Q: The target is the pyocin activator protein PrtN from Alteromonadaceae: MENITLSLLANFGSVIIPFKDIVDKYFNISFDTAVSQAKAGYISLDIFRLTNRQKAPYLVHVDDLSQLLQSKRQEASDNLYELTSTL

The starting binder is a nanobody, numbered sequentially along its chain: QVQLVESGGGSVQAGGSLRLSCAASGSTSAIKLYGWFRQAPGKEREGVAALDDYKGATYYADSVKGRFTVSLDNAKNTVYLQMNSLKPEDTALYYCAAGYLAGRGQLNEDKYKYWGQGTQVTVSA

Structure prediction before any mutation:
């Protein structure tokens, strides 16, 4: 288990995290927009519900959040390398 | 930072098979998504097959399901597209693409940052 996953567990207190909590902490967009973007694949998180009810909360597994954060960090590092290589 | 080089294209009669290869090099450690796309003359480029290495899943366009198989050789950093039962409608320029993590839409080209130059596949009647 990677240190970032342990940190996320400590911060969110659960392996299964309400998507709203993730949106509130990490995204500067409305919750409805975030749900639409996740369904369309612009936010690379699998959101899911435990029931088929319309109002059931959307949930995310902590491992998926950890993987997204690591992927975005590497993408940022790659983009910085390309920028500094052209200067 | 990732270079993709396709090979294995060519001409084949309908009903035949081809295997495309895509060698990935460079900074590939964060690449989780490999895809094959194609563009026939006068048509928009479309997703054909994708392999999501994080989810361990493959995705196919309806038009190729059961005929095409995407796979990855991690030791060689090479992704393959096995194309069986080829039809003239499969004639196109085939592109390999690579991307970071995707939650959905693995066949959508906007999930892919790096692209090869393409390899031609021609299927005669």
């Amino acid at each position: 288990m990677e240190n970032i996953t342990l940190s996320l567990l400590a911060n969110f207190g659960s392996v299964i995290i309400p998507f709203k909590d993730i949106v509130d902490k990490y995204f500067n967009i409305s919750f409805d927009t975030a749900v639409s973007q996740a369904k369309a694949g612009y936010i690379s998180l699998d959101i899911f519900r435990l029931t088929n009810r319309q109002k059931a909360p959307y949930l995310v597994h902590v491992d998926d959040l950890s993987q997204l954060l690591q992927s975005k960090r590497q993408e940022a590092s790659d983009n910085l390398y390309e920028l500094t290589s052209t200067l | 930072q990732v270079q993709l080089v396709e090979s294995g294209g060519g001409s084949v009669q309908a009903g035949g098979s081809l295997r495309l290869s895509c060698a990935a090099s460079g900074s590939t450690s964060a690449i989780k998504l490999y895809g094959w796309f194609r563009q026939a003359p006068g048509k928009e480029r479309e997703g054909v097959a994708a392999l999501d290495d994080y989810k361990g899943a493959t995705y196919y366009a309806d038009s190729v399901k059961g005929r095409f198989t995407v796979s990855l050789d991690n030791a060689k950093n090479t992704v393959y597209l096995q194309m069986n039962s080829l039809k003239p409608e499969d004639t196109a320029l085939y592109y390999c693409a690579a991307g970071y993590l995707a939650g959905r839409g693995q066949l959508n080209e906007d999930k892919y940052k790096y692209w090869g130059q393409g390899t031609q596949v021609t299927v005669s009647a």

A: Every structure and binding outcome discussed here is computed rather than measured.

Q: Which direction does binding move with R104A/Y114K?

A: Downward, the prediction says, so the starting design stays. Arg104, in the binder's CDR3 loop, hydrogen-bonds to the backbone of target Lys39 and lies against Lys39 and Gly41, a reach alanine lacks. Binder Tyr114 only grazes target Asp78 and Glu82. The mutant cannot be placed reliably, and either mutation could be responsible.

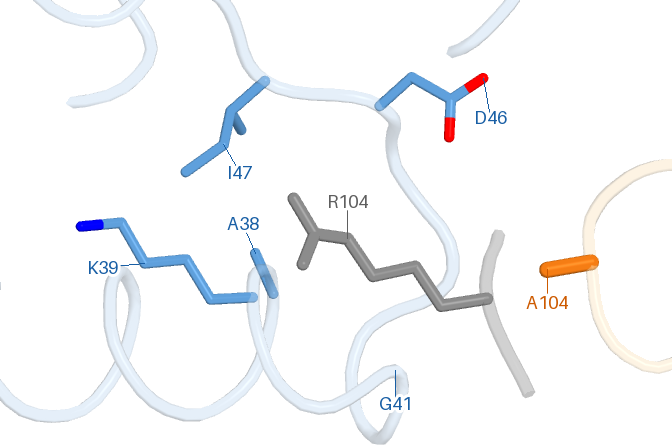
R104A near target Lys39 and Gly41, with the old side chain in gray, the new one in orange and target residues in blue. Throughout, dashed lines are the polar contacts of just the one model drawn; the text counts only contacts that most of the models share.

Q: Does A30H/K113R make the nanobody bind better?

A: Yes, predicted binding goes up, making this the best design so far. In CDR1, histidine rests against target Gln74 as alanine did. In CDR3, Arg113 keeps lysine's hydrogen bond to target Asn79 and adds a salt bridge to Glu82. Arginine's broad charged tip may help it span these helical residues, though the mutations share the credit.

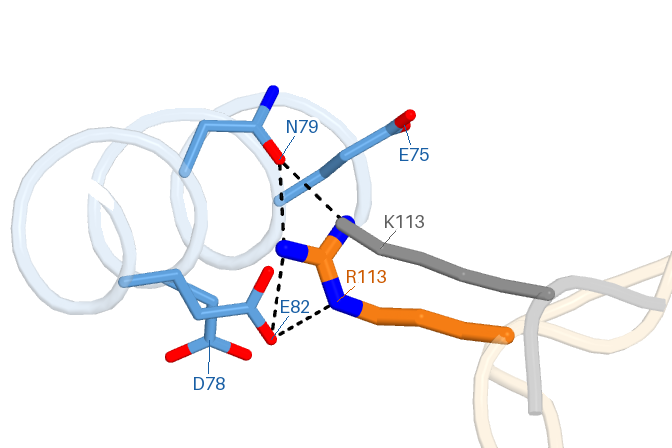
K113R with target Asp78, Asn79 and Glu82.

Q: Can you tell me whether Y54F/D110E improves affinity?

A: Predicted affinity is about steady, so neither mutation is kept. In CDR2, Phe54 lacks tyrosine's hydrogen bond to target Asp64 but lies against Asp64 and Gln67. In CDR3, Glu110 loses aspartate's faint contact with target Tyr42. Binder Tyr100 and Leu101 gain packing while Arg104 loses its bond to target Lys39, so gains and losses may cancel.

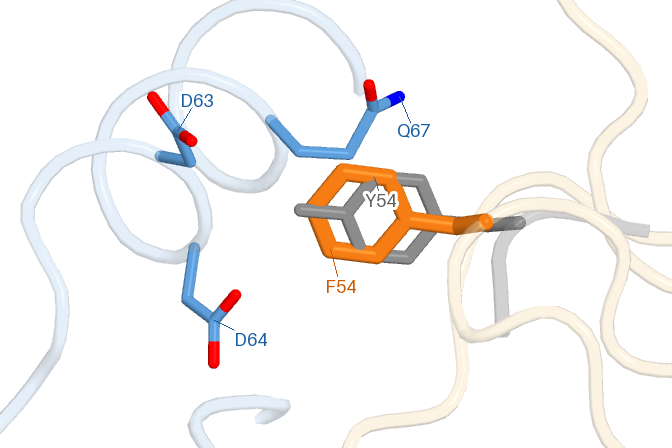
Y54F with target Asp63, Asp64 and Gln67.

Q: Is this binder improved by K32Y/R113H?

A: It appears not; predicted binding is far worse, and the pair is dropped. Lys32 in CDR1 only brushes target Gln67, whereas binder Arg113 bonds with target Asn79 and Glu82. Histidine is shorter and mostly neutral, a poor substitute in a salt bridge. With no dependable model of the complex, though, the bulky new tyrosine is also a suspect.

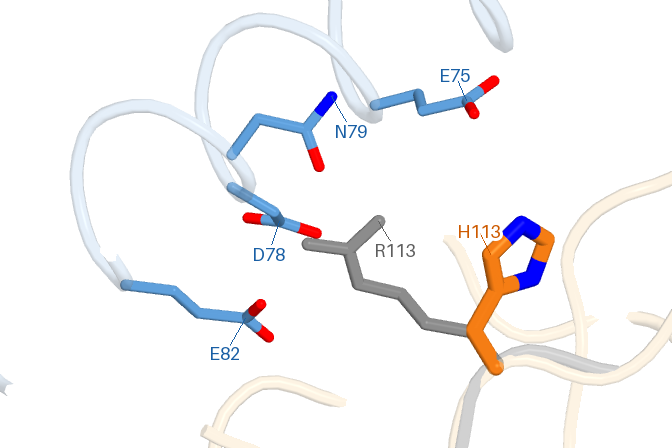
R113H, laid onto the earlier design's pose, with target Asn79 and Glu82.

Q: How would Y54N/R113K change engagement with the target?

A: It greatly weakens predicted engagement and is set aside. The mutant's position is uncertain, so its contacts are unknown. Asparagine lacks the ring and reach that binder Tyr54 uses at target Asp64 and Gln67. Lysine at 113 worked in the starting design, which casts suspicion on Y54N without isolating it.

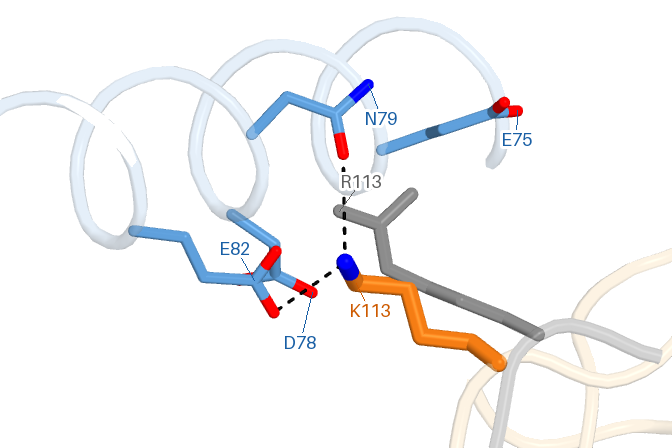
R113K with target Asn79 and Glu82.

Q: Which way does binding move with R104K/R113K?

A: Downward in the prediction, so both arginines stay. Binder Lys104 still bonds to the backbone of target Lys39 and adds contact with Gly41, while binder Lys113 still reaches target Asn79 and Glu82. Binder Leu101 even gains a backbone hydrogen bond to target Ser71. These contacts do not explain the decline.

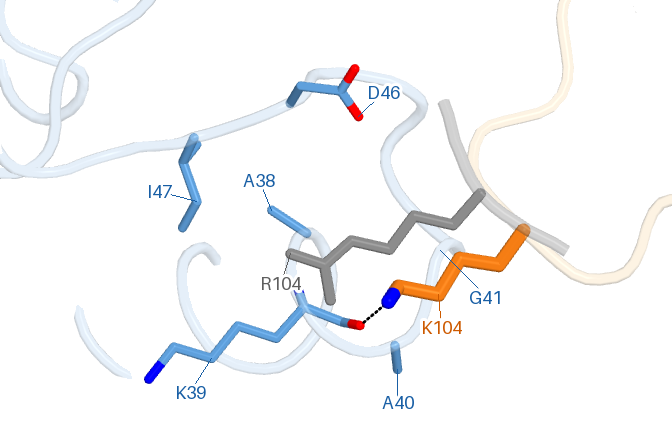
R104K with target Lys39, Ala40 and Gly41.

Q: Does G103N make it bind better?

A: Yes, predicted binding rises, and this becomes the best design so far. Gly103 in CDR3 only skims the target loop from Ser44 to Asp46. Asparagine settles against Ser44 and hydrogen-bonds to Asp46 and the Leu45 backbone. Its small amide can both donate and accept, which probably suits this polar loop and outweighs the loss of binder Lys111's bond to target Gly41.

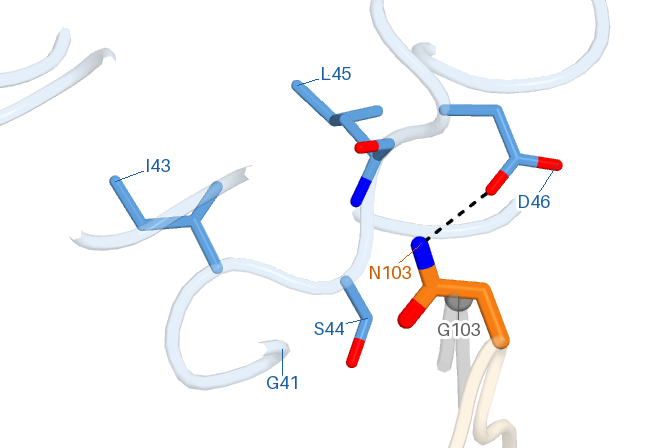
G103N with target Ser44, Leu45 and Asp46.

Q: Would Y100W/R104T improve affinity?

A: No, predicted affinity drops sharply, and neither is kept. Tyr100 in CDR3 lies against target Glu75 and hydrogen-bonds to Asp78; tryptophan is larger and lacks that hydroxyl. Threonine is probably too short to replace binder Arg104 along target Lys39 to Gly41. No trustworthy placement emerges, and the two effects cannot be separated.

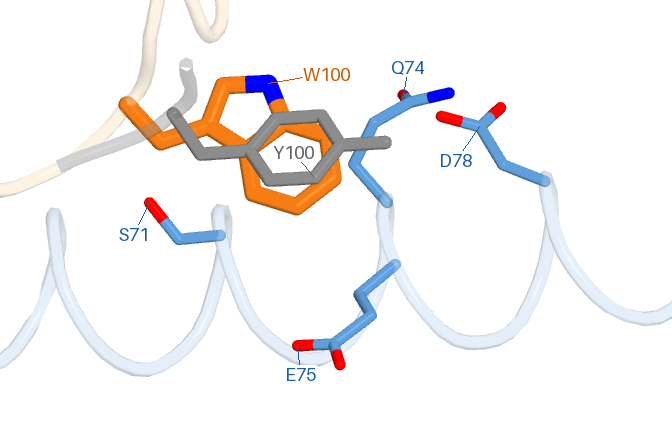
Y100W with target Gln74, Glu75 and Asp78.

Q: Is the binder improved by Y54D/Y100P?

A: It appears not; modelled binding is far worse, and both tyrosines stay. Aspartate at binder position 54 would bring negative charge toward target Asp64, where tyrosine offers a hydrogen bond. Proline at 100 removes the partner for target Asp78 and constrains CDR3. These are inferences, since the mutant has no well-defined pose.

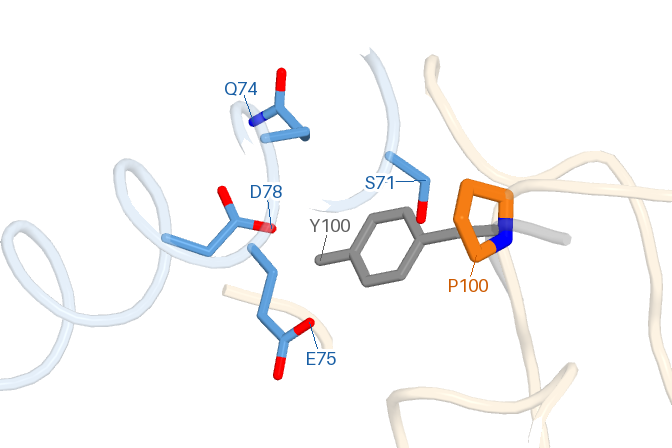
Y100P with target Glu75 and Asp78.

Q: How would A102H change engagement?

A: It weakens predicted engagement, so alanine stays. At this CDR3 position, either side chain makes only a glancing contact with target Ser44. Binder Arg113 gains contact with target Asp78, but Leu101 loses its packing against target Leu68, and Arg104 against target Lys39. The added bulk may unsettle its neighbors.

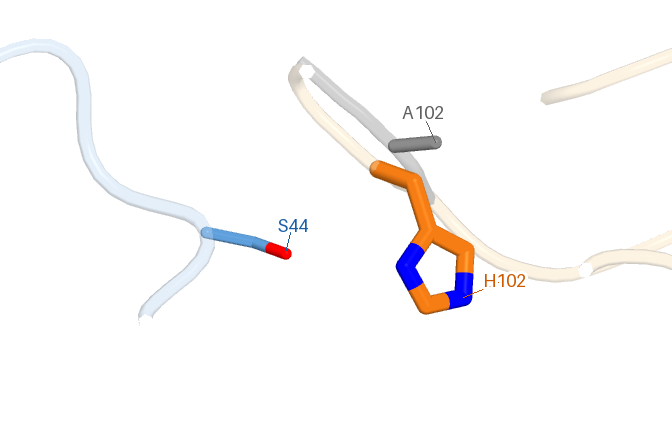
A102H with target Ser44.

Q: Which direction does binding move with H30Y/R104K?

A: Upward, as modelled, giving a new best design so far. Binder Tyr30 stays against target Gln74 but lacks histidine's hydrogen bond. Binder Lys104 keeps arginine's contacts with target Lys39 and Gly41 while losing Ala40. The contacts offer no clear reason for the gain. R104K also appeared in a poorer design, so its effect may depend on its companion.

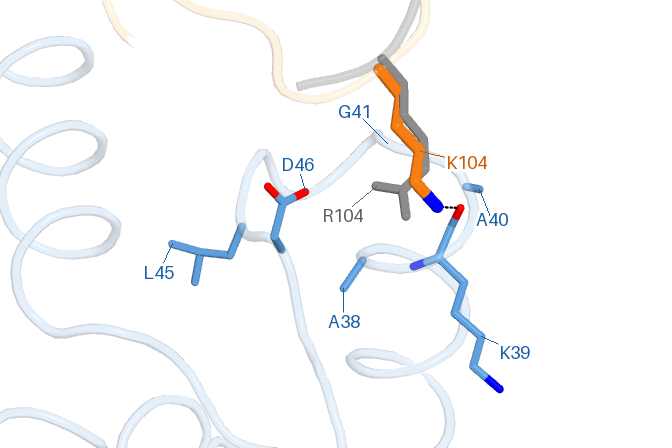
R104K with target Lys39, Ala40 and Gly41.

Q: Does Y100F make it bind better?

A: No, it is predicted to bind worse and is dropped. The binder's ring still lies along the target helix, touching Ser71, Gln74 and Glu75, but the hydrogen bond to Asp78 goes with the hydroxyl. Binder Asn103 also trades its bond to target Asp46 for backbone bonds to Ala38 and Ile43. The hydroxyl may help hold CDR3 in place.

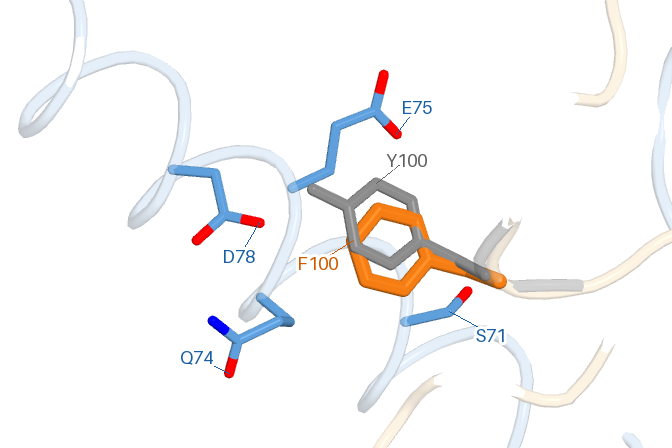
Y100F with target Ser71, Gln74, Glu75 and Asp78.

Q: Can you tell me whether L101H/N103R improves affinity?

A: Predicted affinity falls steeply, and the pair is discarded. Leu101 in CDR3 nestles against target Gln67 and Leu68, while the more polar histidine only brushes that area. Binder Arg103 gains a salt bridge to target Asp46 and a backbone bond to Ala38, but loses asparagine's bond to Leu45. The lost hydrophobic packing may matter more than the new charge pair, though neither mutation is isolated.

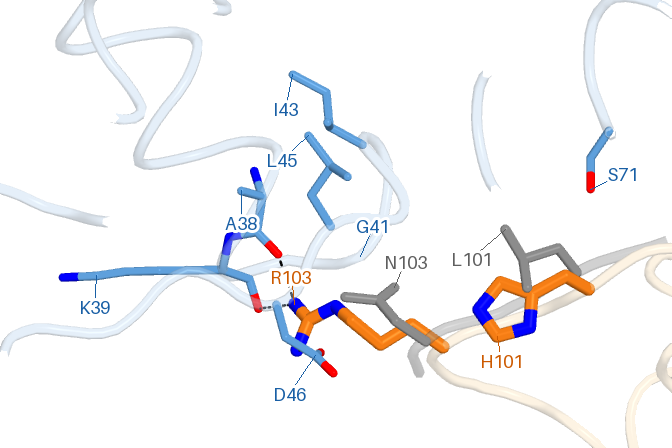
L101H/N103R with target Ala38, Leu45, Asp46 and Ser71.

Q: Is the binder improved by Y114H?

A: It appears not; predicted binding worsens, so tyrosine stays. In the best design so far, Tyr114 in CDR3 hydrogen-bonds to target Asp78, which histidine hardly reaches. The change removes that bond and also makes the ring smaller and more polar, so the bond need not be the cause.

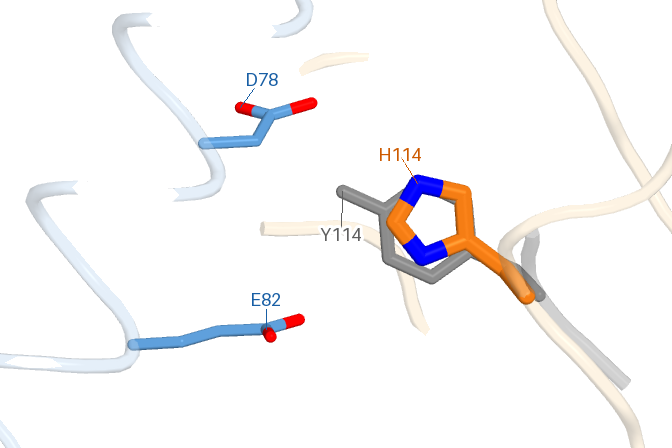
Y114H with target Asp78 and Glu82.

Q: How would G105L/D110E change engagement?

A: It strengthens predicted engagement, and both mutations join the best design so far. Neither original CDR3 residue has a lasting target contact. Leu105 now covers target Gly41, whose lack of a side chain may leave room for a hydrophobic neighbor, while Glu110 grazes target Tyr42. Leucine is the likelier contributor, since D110E was part of a neutral pair earlier, but it is not tested alone.

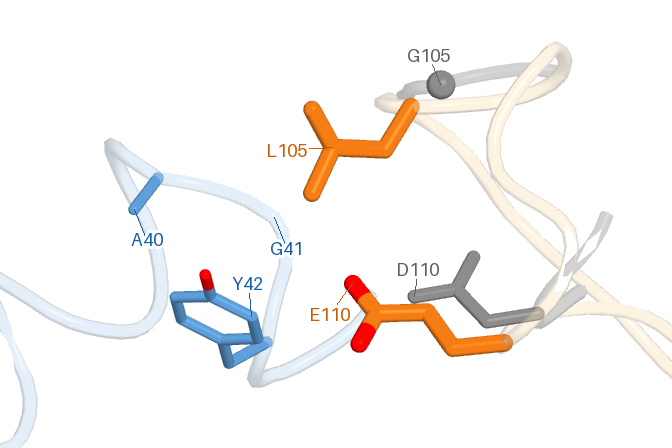
G105L/D110E with target Ala40, Gly41 and Tyr42.

Q: Which way does binding move with K104L?

A: Downward, by prediction, so lysine stays. Binder Leu104 still touches target Gly41 but loses lysine's packing and backbone hydrogen bond at target Lys39. Binder Asn103 and Arg113 also lose some packing. The site seems to favor a long side chain with a donor at its tip, as both lysine and arginine provide.

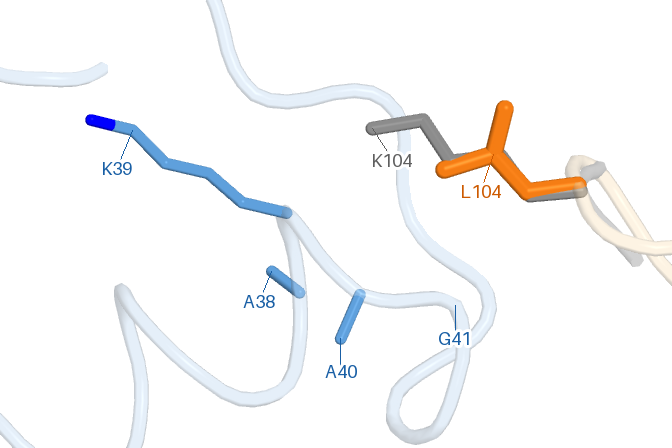
K104L with target Lys39, Ala40 and Gly41.

Q: Does A57G/Y114F make it bind better?

A: Yes, predicted binding goes up, and this is now the best design so far. Position 57 in CDR2 has no regular target contact before or after. Binder Phe114 loses the hydrogen bond to target Asp78, but the backbone of framework Gln1 gains one there, and binder Leu101 gains contact with target Ser44. Histidine lost the same bond and fared worse, so the ring's character may matter more than the hydroxyl, or Gly57 may help indirectly.

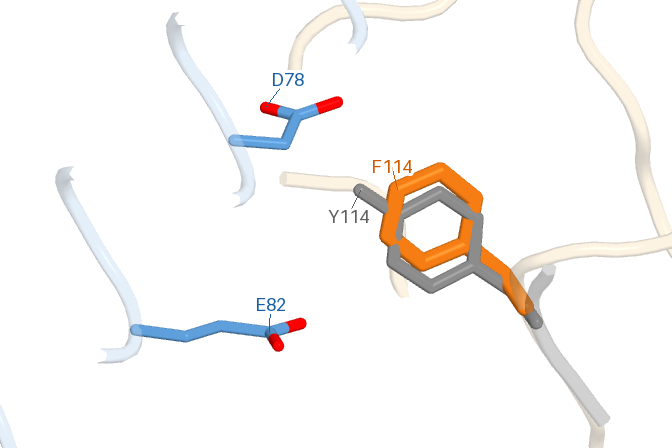
Y114F with target Asp78 and Glu82.

Q: Would K32H/Y54H improve affinity?

A: No, predicted affinity is much lower, and neither is carried forward. Binder His32 forms a hydrogen bond to target Gln67, which lysine simply rested against. Binder His54 still touches Gln67 but loses tyrosine's packing against target Asp64 and its bonds to Asp64 and the Asp63 backbone. That loss plausibly dominates, although K32H may contribute.

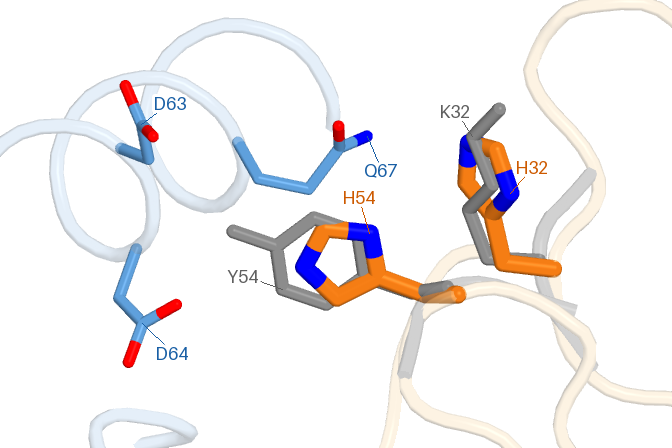
K32H/Y54H with target Asp63, Asp64 and Gln67.

Q: Is the binder improved by Y54N/K55F?

A: It appears not; computed binding is far worse, and the pair is dropped. Binder Asn54 retains only a faint contact with target Gln67. Beside it in CDR2, Lys55 forms salt bridges to target Asp46 and Asp64, while phenylalanine finds no lasting partner. Binder Asn103 and Lys111 also lose bonds to the target's backbone. Together, the mutations seem to release CDR2 from this acidic patch.

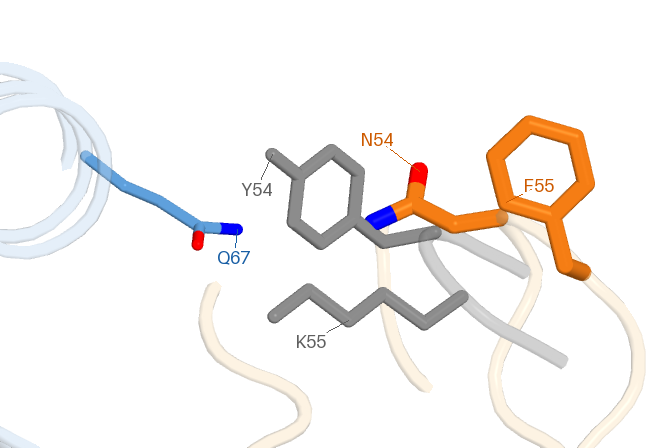
Y54N/K55F with target Gln67, showing the old binder laid onto the new pose.

Q: Which design is best overall?

A: The one that adds A57G/Y114F. It is predicted to bind far better than the start, with a confidently modelled interface, and carries A30Y/A57G/G103N/R104K/G105L/D110E/K113R/Y114F.

Its sequence is: QVQLVESGGGSVQAGGSLRLSCAASGSTSYIKLYGWFRQAPGKEREGVAALDDYKGGTYYADSVKGRFTVSLDNAKNTVYLQMNSLKPEDTALYYCAAGYLANKLQLNEEKYRFWGQGTQVTVSA

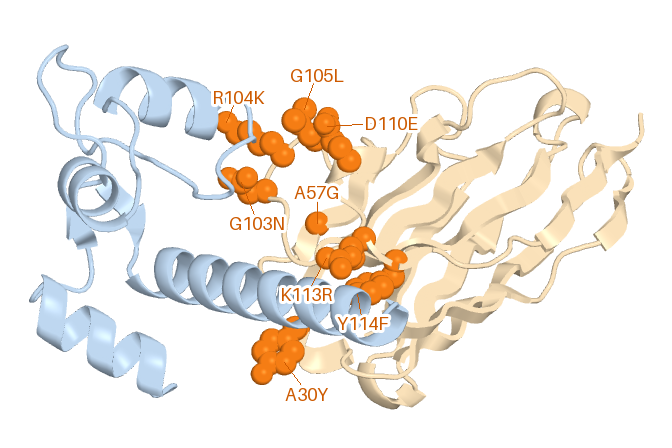
The final complex, with the target in pale blue, the binder in pale orange and side chains that differ from the start as orange spheres.

Q: What does this target want from a binder?

A: The predictions favor a CDR3 that grips both the target's loop and its helices. On the loop side, they favor a small amide at binder position 103 for target Leu45 and Asp46, a long donor at 104 for the Lys39 backbone, and probably leucine at 105 over Gly41. Along the helices, they favor binder Tyr100 with its hydroxyl at target Asp78, hydrophobic Leu101 against Gln67 and Leu68, and a positive residue at 113, preferably arginine, for Asn79 and Glu82.

In CDR2, they favor a large aromatic ring at 54 and lysine at 55 facing the target's aspartates. Binder Tyr30 against target Gln74 and a six-membered ring at 114 also fit. Several of these preferences rest on paired mutations and are less certain.

The predictions argue against added bulk at binder position 102, short or purely hydrophobic side chains at 104, and replacing Tyr100. Designs with histidine at 101, 113 or 114, or a smaller polar residue at 54, also fare poorly. A new salt bridge or hydrogen bond does not ensure better predicted binding when existing packing is lost along the way.